# Reshaping a nanobody against a phage tail assembly chaperone

The target is phage tail assembly chaperone protein E, or 41 or 14, possibly a single domain of it: MFKINQAPTFTRDVSIQIPDGEGFTEAELKTTFRAMPISEADGFDLSTGSGTLDFLKAVVVSFDNLVDDDDNPVPSTPEQISQELDKAYIRLGLVSGYFKGLHKGTLGN

The starting nanobody, numbered sequentially: QVQLVESGGGLVQAGGSLRLSCAASGFTFPILAMAWYRQAPGKEREWVAAIILVRDSIKYADSVKGRFTISRDNAKNTVYLQMNSLKPEDTAVYYCYVLSVDEYWGQGTQVTVSA

Structure prediction before any mutation:
């Protein structure tokens, strides 16, 4: 039995390049995405900043490893997600992480 | 500092060809997409073709499909627009566009197609 009205999600440790001086440092942002049908994804203009943002608003379900400066967990509320998506360097990593996670299954660790 | 430098524009007869180049330099962050736009006098800037790097896909405006080819050279960080079977309505300033942490535009290169 295969249900036709599934809304599947997948979770990735997304590599984020955080600006640091003239370069960047890397951190992982554990992100749960909604697996969007191809026909729906084709409706977003991923060649523009606004299209990329709209796409991410549609596919990001949660950030699963947020902490504050004291390493206390921060809830992944809609407001918190919106604050993170306002950061261009986070959007860069999230778009790449989405398509890598969607197109390739993990082979081993 | 980010720089986009277009070249390859000029005057050509209808039915002819031109190849535009855009050399991109100074990017610290990954590039998500590269594109060409154009603007004819008195008209709004319009999209022509794009390479969506995160999806490994290429898209064209309907008006240029089959005549124009977008490509890039990763080693030189350069995007190209091969324009064949040119028509007078292709006359415009052509702009290179790159999406990274921000949106970046070139200075534009004039393409003029005479009847």
């Amino acid at each position: 039995m295969f249900k036709i009205n599934q809304a599947p999600t997948f979770t990735r440790d997304v590599s984020i390049q955080i600006p640091d001086g003239e370069g960047f440092t890397e951190a992982e942002l554990k992100t749960t995405f909604r697996a969007m049908p191809i026909s729906e994804a084709d409706g977003f203009d991923l060649s523009t900043g606004s299209g990329t943002l709209d796409f991410l608003k549609a596919v990001v379900v949660s950030f699963d490893n947020l902490v504050d400066d004291d390493d206390n967990p921060v809830p992944s509320t809609p407001e918190q997600i919106s604050q993170e998506l306002d950061k261009a360097y986070i959007r860069l990593g999230l778009v790449s992480g989405y398509f890598k996670g969607l197109h390739k299954g993990t082979l081993g660790n | 500092q980010v720089q986009l430098v277009e070249s390859g524009g000029g005057l050509v007869q209808a039915g002819g060809s031109l190849r535009l180049s855009c050399a991109a330099s100074g990017f610290t962050f990954p590039i998500l997409a590269m594109a060409w736009y154009r603007q004819a006098p008195g008209k709004e800037r319009e999209w022509v073709a794009a390479i969506i790097l995160v999806r490994d896909s290429i898209k064209y405006a309907d008006s240029v499909k089959g005549r124009f080819t977008i490509s890039r050279d990763n080693a030189k960080n350069t995007v190209y627009l091969q324009m064949n079977s040119l028509k007078p309505e292709d006359t415009a300033v052509y702009y290179c566009y790159v999406l990274s942490v921000d949106e970046y535009w070139g200075q534009g290169t004039q393409v003029t197609v005479s009847a």

All structures here are computed rather than measured, so read every effect on binding as a prediction.

## 1. L99I+E103L

In the binder's CDR3, L99 rests against target loop residues S47 and T48, while E103 hydrogen-bonds to the backbone of target G49. Is predicted binding diminished in the L99I+E103L variant?

Result: Yes, greatly, and the starting sequence remains the working design. The variant has no reliable binding position. Isoleucine branches closer to the backbone and may fit the loop poorly, while leucine's side chain cannot hydrogen-bond. Either change could be responsible.

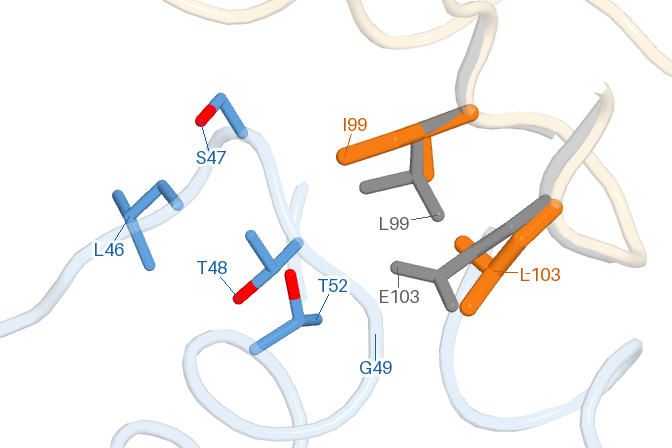
L99I+E103L laid onto the earlier design's pose near target S47, T48 and G49, with old side chains gray, new ones orange and target residues blue. Dashes in these pictures mark polar contacts in a single prediction; the text goes by what most predictions agree on, which may be fewer bonds.

## 2. P30L

The binder's P30, in CDR1, touches Q17 on a target strand and L92 on a target helix. How would you describe the predicted impact of P30L on binding?

Result: Positive, most likely, and P30L joins the working design. L30 keeps the contact with target L92, and its backbone now hydrogen-bonds to target Q17. Proline has no backbone NH and restricts the chain, so replacing it plausibly allows this bond.

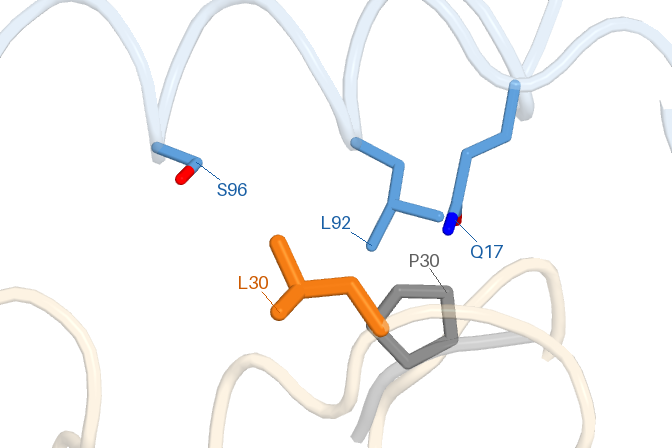
P30L beside target Q17, L92 and S96.

## 3. L32I+L99I

The binder's L32, in CDR1, meets target L92 and V95, and its L99 lies against target S47 and T48. Does L32I+L99I reduce modeled binding?

Result: Yes, sharply, so neither change stays. No convincing complex emerges. Both swaps preserve size and hydrophobicity, which points to shape as the problem. L99I has now appeared in two poor variants, but never alone.

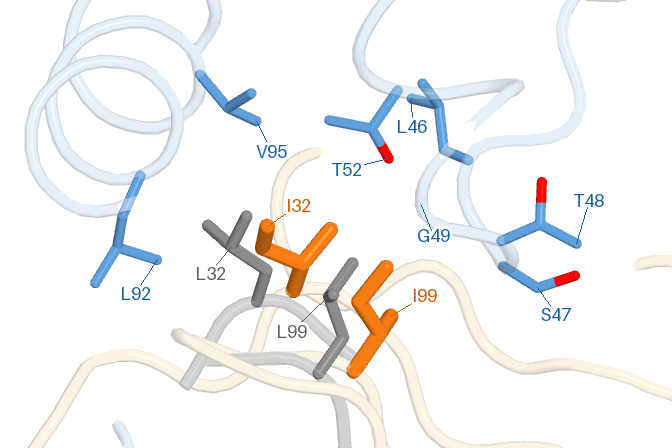
L32I+L99I with target S47, T48, L92 and V95.

## 4. L30W

The binder's L30 contacts target L92 and makes a backbone hydrogen bond to target Q17. Is L30W expected to impair binding?

Result: Yes, severely, and leucine stays. The variant finds no dependable placement on the target. Tryptophan still has a backbone NH, so the likelier trouble is its large, rigid ring system, which may not fit here.

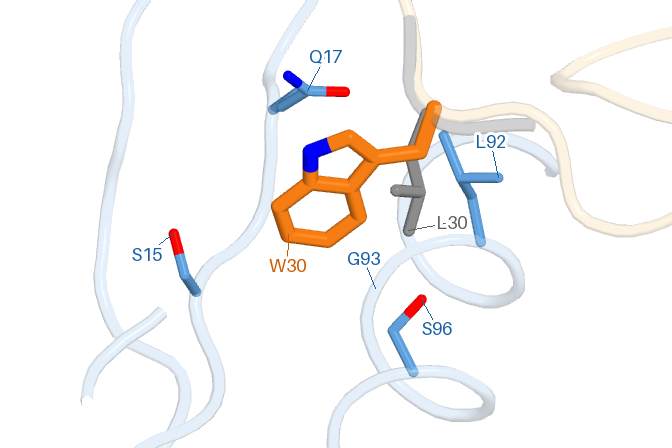
L30W near target Q17, L92 and S96.

## 5. L99F+E103G

Back in CDR3, the binder's L99 touches target S47 and T48, and its E103 bonds to the target's G49 backbone. L99F+E103G: keep or toss, going by predicted binding?

Result: Keep; predicted binding improves, and both changes enter the working design. The binder's F99 retains the leucine's contacts and extends to target G49 and T52, while G103 makes no lasting contact. Elsewhere, binder R55 gains a hydrogen bond to the target's A41 backbone, and binder V101 loosens from target A88. The broad ring may more than repay the lost glutamate bond, though neither change is tested alone.

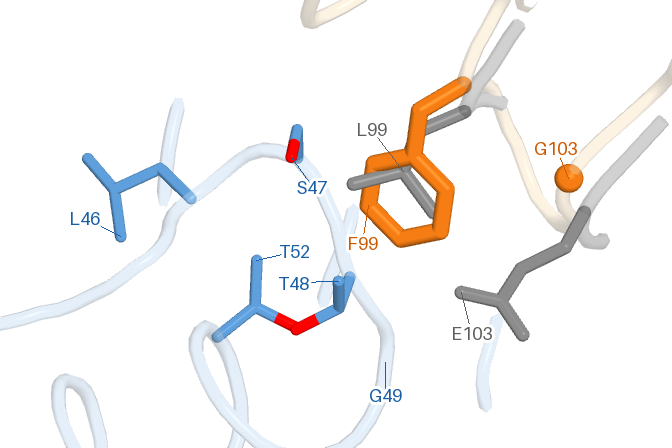
L99F+E103G beside target S47, T48, G49 and T52.

## 6. V54N+S100T

The binder's V54, in CDR2, sits against V95 and F99 of the target's helix. Its S100, in CDR3, only grazes target L92. Is computed binding diminished in the V54N+S100T variant?

Result: Yes, heavily, and the working design stands. The model cannot settle on a complex. Asparagine brings a polar amide to a greasy patch, and threonine adds a branch where space may be tight. Their effects cannot be separated.

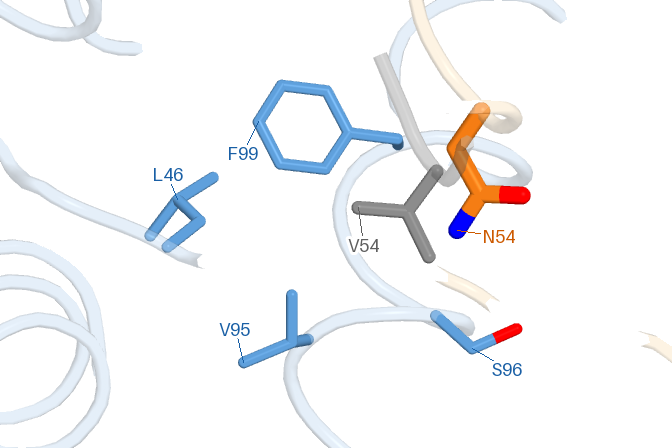
V54N laid onto the earlier design's pose, near target V95, S96 and F99.

## 7. I52F+F99Y

The binder's I52, in CDR2, contacts target L46, and its F99 covers target S47, T48, G49 and T52. How would you describe the modeled impact of I52F+F99Y?

Result: Strongly negative, most likely, so both are dropped. No trustworthy arrangement of the two proteins appears. Each change adds bulk beside the same target loop, and crowding is a possible cause.

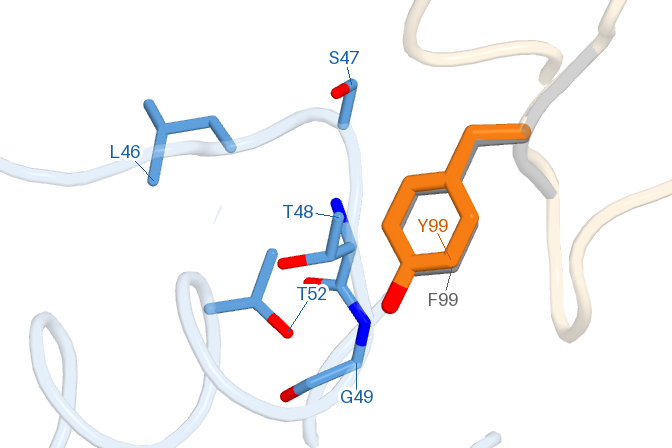
F99Y laid onto the earlier design's pose, beside target L46 through G49 and T52.

## 8. S100I

The binder's S100 makes only glancing contact with target L92. Does S100I reduce predicted binding?

Result: Yes, by a lot, and serine stays. The variant has no well-defined binding position. So faint an original contact hardly explains this. Perhaps the small serine supports the shape of CDR3, or there is no room for more, which would also fit the earlier variant containing S100T.

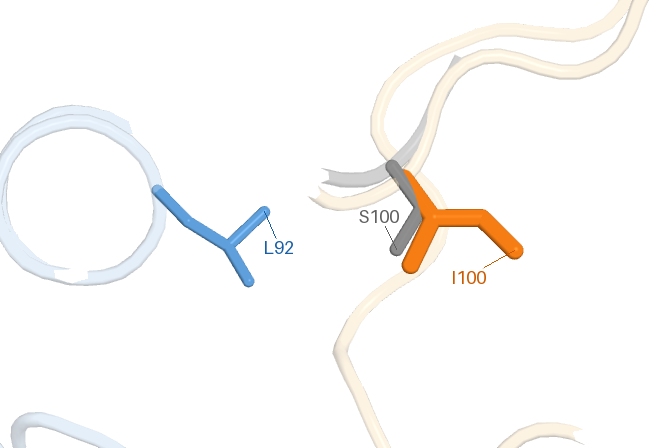
S100I laid onto the earlier design's pose, next to target L92.

## 9. V101L+G103S

In CDR3, the binder's V101 just brushes target A88, Y89 and L92, and G103 has no consistent partner. Does V101L+G103S impair predicted binding?

Result: No, it improves it, and the working design takes both changes. L101 now packs against all three target residues, while S103 still has no consistent partner. Leucine's extra reach probably closes a gap against the helix, although serine could contribute through loop shape.

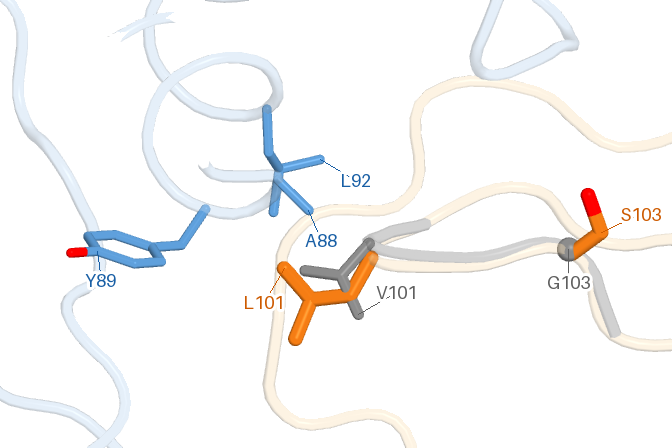
V101L+G103S with target A88, Y89 and L92.

## 10. V54E

The binder's V54 now nestles against target V95, S96 and F99. V54E: keep or toss, as far as modeled binding goes?

Result: Toss; modeled binding worsens greatly, and no credible complex forms. Glutamate is longer than valine and charged, so it probably suits this largely hydrophobic patch in neither shape nor chemistry.

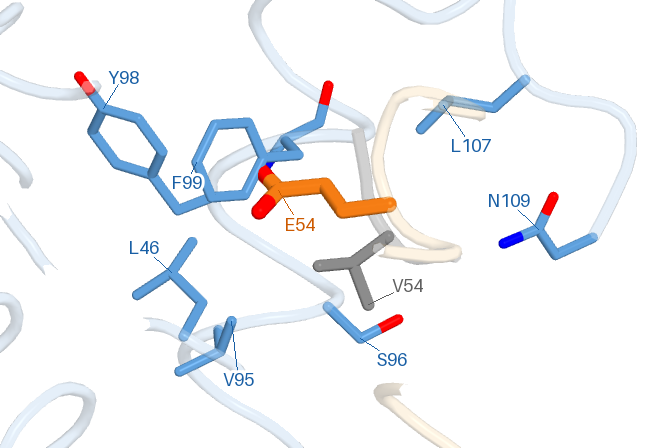
V54E laid onto the earlier design's pose, near target V95, S96 and F99.

## 11. V54L+Y97L

The binder's V54 touches target V95, S96 and F99. Its Y97, in CDR3, leans on target S47 and hydrogen-bonds to that residue's backbone. Is expected binding diminished in the V54L+Y97L variant?

Result: Yes, drastically, so neither is adopted. L54 keeps only target S96, while L97 loses the hydrogen bond and scarcely reaches target S47. Hydrophobicity alone seems insufficient at binder position 54, and leucine lacks tyrosine's hydroxyl at 97. Both losses may matter.

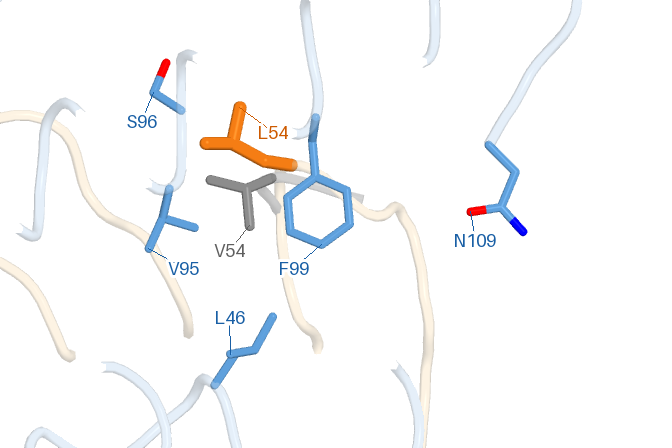
V54L beside target V95, S96 and F99.

## 12. L30F+F99Y

The binder's L30 touches target Q17 and L92, with a backbone bond to Q17. Its F99 spans target L46 through G49, plus T52. How would you describe the predicted impact of L30F+F99Y?

Result: Negative, most likely, and the working design is unchanged. F30 contacts target L92 and S96 but loses Q17. Y99 gains a hydrogen bond to target T52 but loses L46, and binder R55 loses its bond to the target's A41 backbone. The new hydrogen bond apparently does not compensate for these losses.

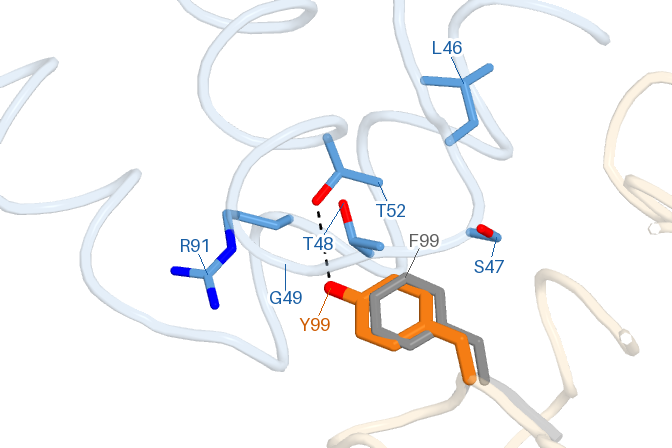
F99Y beside target L46, S47, T48, G49 and T52.

## 13. L30I+S100R

The binder's L30 engages target Q17 and L92, while its S100 lightly skims that same L92. Does L30I+S100R reduce computed binding?

Result: Yes, steeply, and both are discarded. The variant cannot be placed with confidence. A long, charged arginine fits the pattern of larger residues faring poorly at binder position 100, but L30I may share the blame.

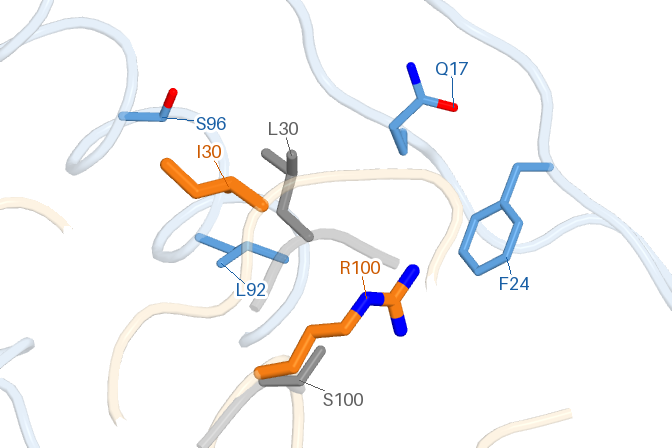
L30I+S100R near target Q17, F24, L92 and S96.

## 14. F29M+L101D

The binder's F29, in CDR1, lies against target Q17, P19, F24 and L92. Its L101 meets target A88, Y89 and L92. Is F29M+L101D predicted to impair binding?

Result: Yes, binding is expected to be weaker, so neither change stays. M29 touches target F24, Y89 and L92 but loses Q17 and P19, and D101 only grazes target A88 and L92. Binder L30 loses its bond to target Q17 and its L92 contact, and binder F99 loses target T52, though binder R55 gains a bond to the target's F44 backbone. Trading a ring and a leucine for a flexible chain and a charge probably loosens the hydrophobic packing.

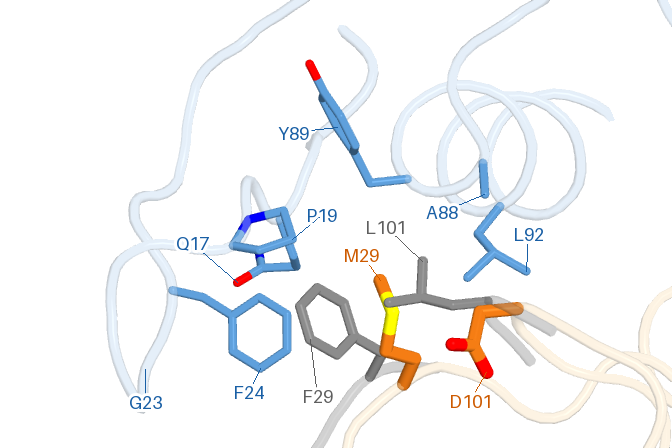
F29M+L101D with target Q17, P19, F24, A88, Y89 and L92.

## 15. F29W+R55Y

The binder's F29 contacts target Q17, P19, F24 and L92. Its R55, in CDR2, forms a salt bridge with target D42, bonds to the A41 backbone and lies along target L46 and F99. F29W+R55Y: keep or toss, on predicted binding?

Result: Toss; predicted binding is much worse, and the binder shifts on the target. W29 loses target F24. Y55 touches target I38, L46 and F99 and hydrogen-bonds to D42, but the salt bridge and the A41 bond are gone. A neutral hydroxyl may be a poor substitute for arginine's charge, though the bulkier W29 could also drive the shift.

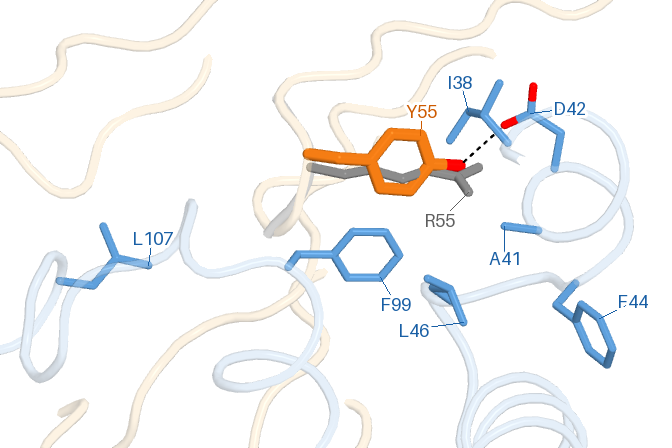
R55Y among target I38, A41, D42, L46 and F99.

## 16. L30I+Y97V

The binder's L30 contacts target Q17 and L92, and its Y97 rests on target S47. They hydrogen-bond to Q17 and S47, respectively. Is modeled binding diminished in the L30I+Y97V variant?

Result: Yes, greatly, and the working design stands. I30 preserves the leucine's interactions and adds target S96, but V97 has no stable contact. Binder F99 loses target T48, G49 and T52, while binder R55 gains a bond to the target's F44 backbone. The losses cluster around the target's loop, which suggests Y97V is the main cause without isolating it.

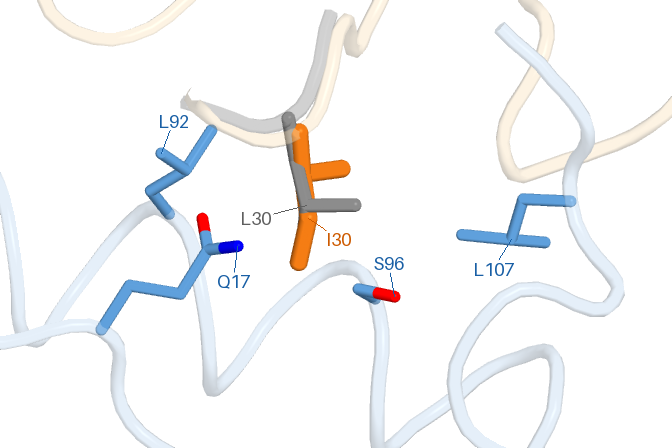
L30I near target Q17, L92 and S96.

## The final design

The best design overall is variant 9, which differs from the start by P30L+L99F+V101L+E103S. It is predicted to bind far better than the starting nanobody, with moderate confidence in the modeled interface.

Final sequence: QVQLVESGGGLVQAGGSLRLSCAASGFTFLILAMAWYRQAPGKEREWVAAIILVRDSIKYADSVKGRFTISRDNAKNTVYLQMNSLKPEDTAVYYCYVFSLDSYWGQGTQVTVSA

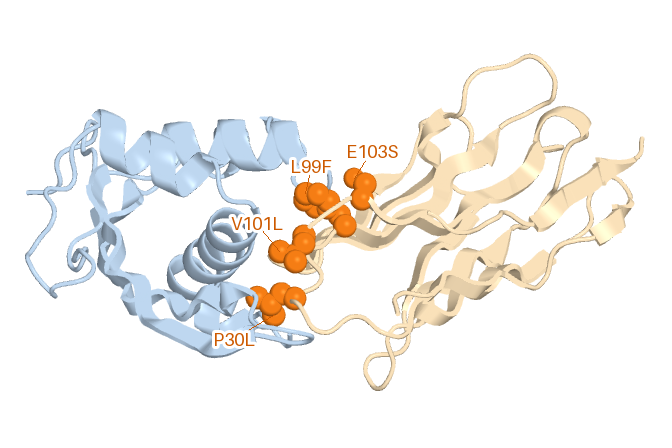
The whole final complex, with the target pale blue, the binder pale orange and side chains that differ from the start as orange spheres.

## What this target wants

Along the target's helix from A88 to F99, the predictions favor closely fitted hydrophobic side chains: the binder's L101, L32 and compact V54. Its F29 and L30 link that helix to the strand carrying target Q17, with L30 supplying a backbone hydrogen bond.

Around the target's L46 to T52 stretch, they favor phenylalanine at binder position 99 and a tyrosine at 97 that can bond to the target's S47 backbone, with binder A33 and I52 alongside. Nearby, they favor the positive charge of binder R55 opposite target D42. Binder position 103 needs no direct contact.

The predictions argue most clearly against tryptophan at binder position 30, glutamate at 54 and isoleucine at 100, each tested alone. Paired changes also advise caution with isoleucine or tyrosine at 99, aspartate at 101, and replacing F29, R55 or Y97. Even swaps that look conservative appear in poor variants, so shape seems to matter here as much as hydrophobicity.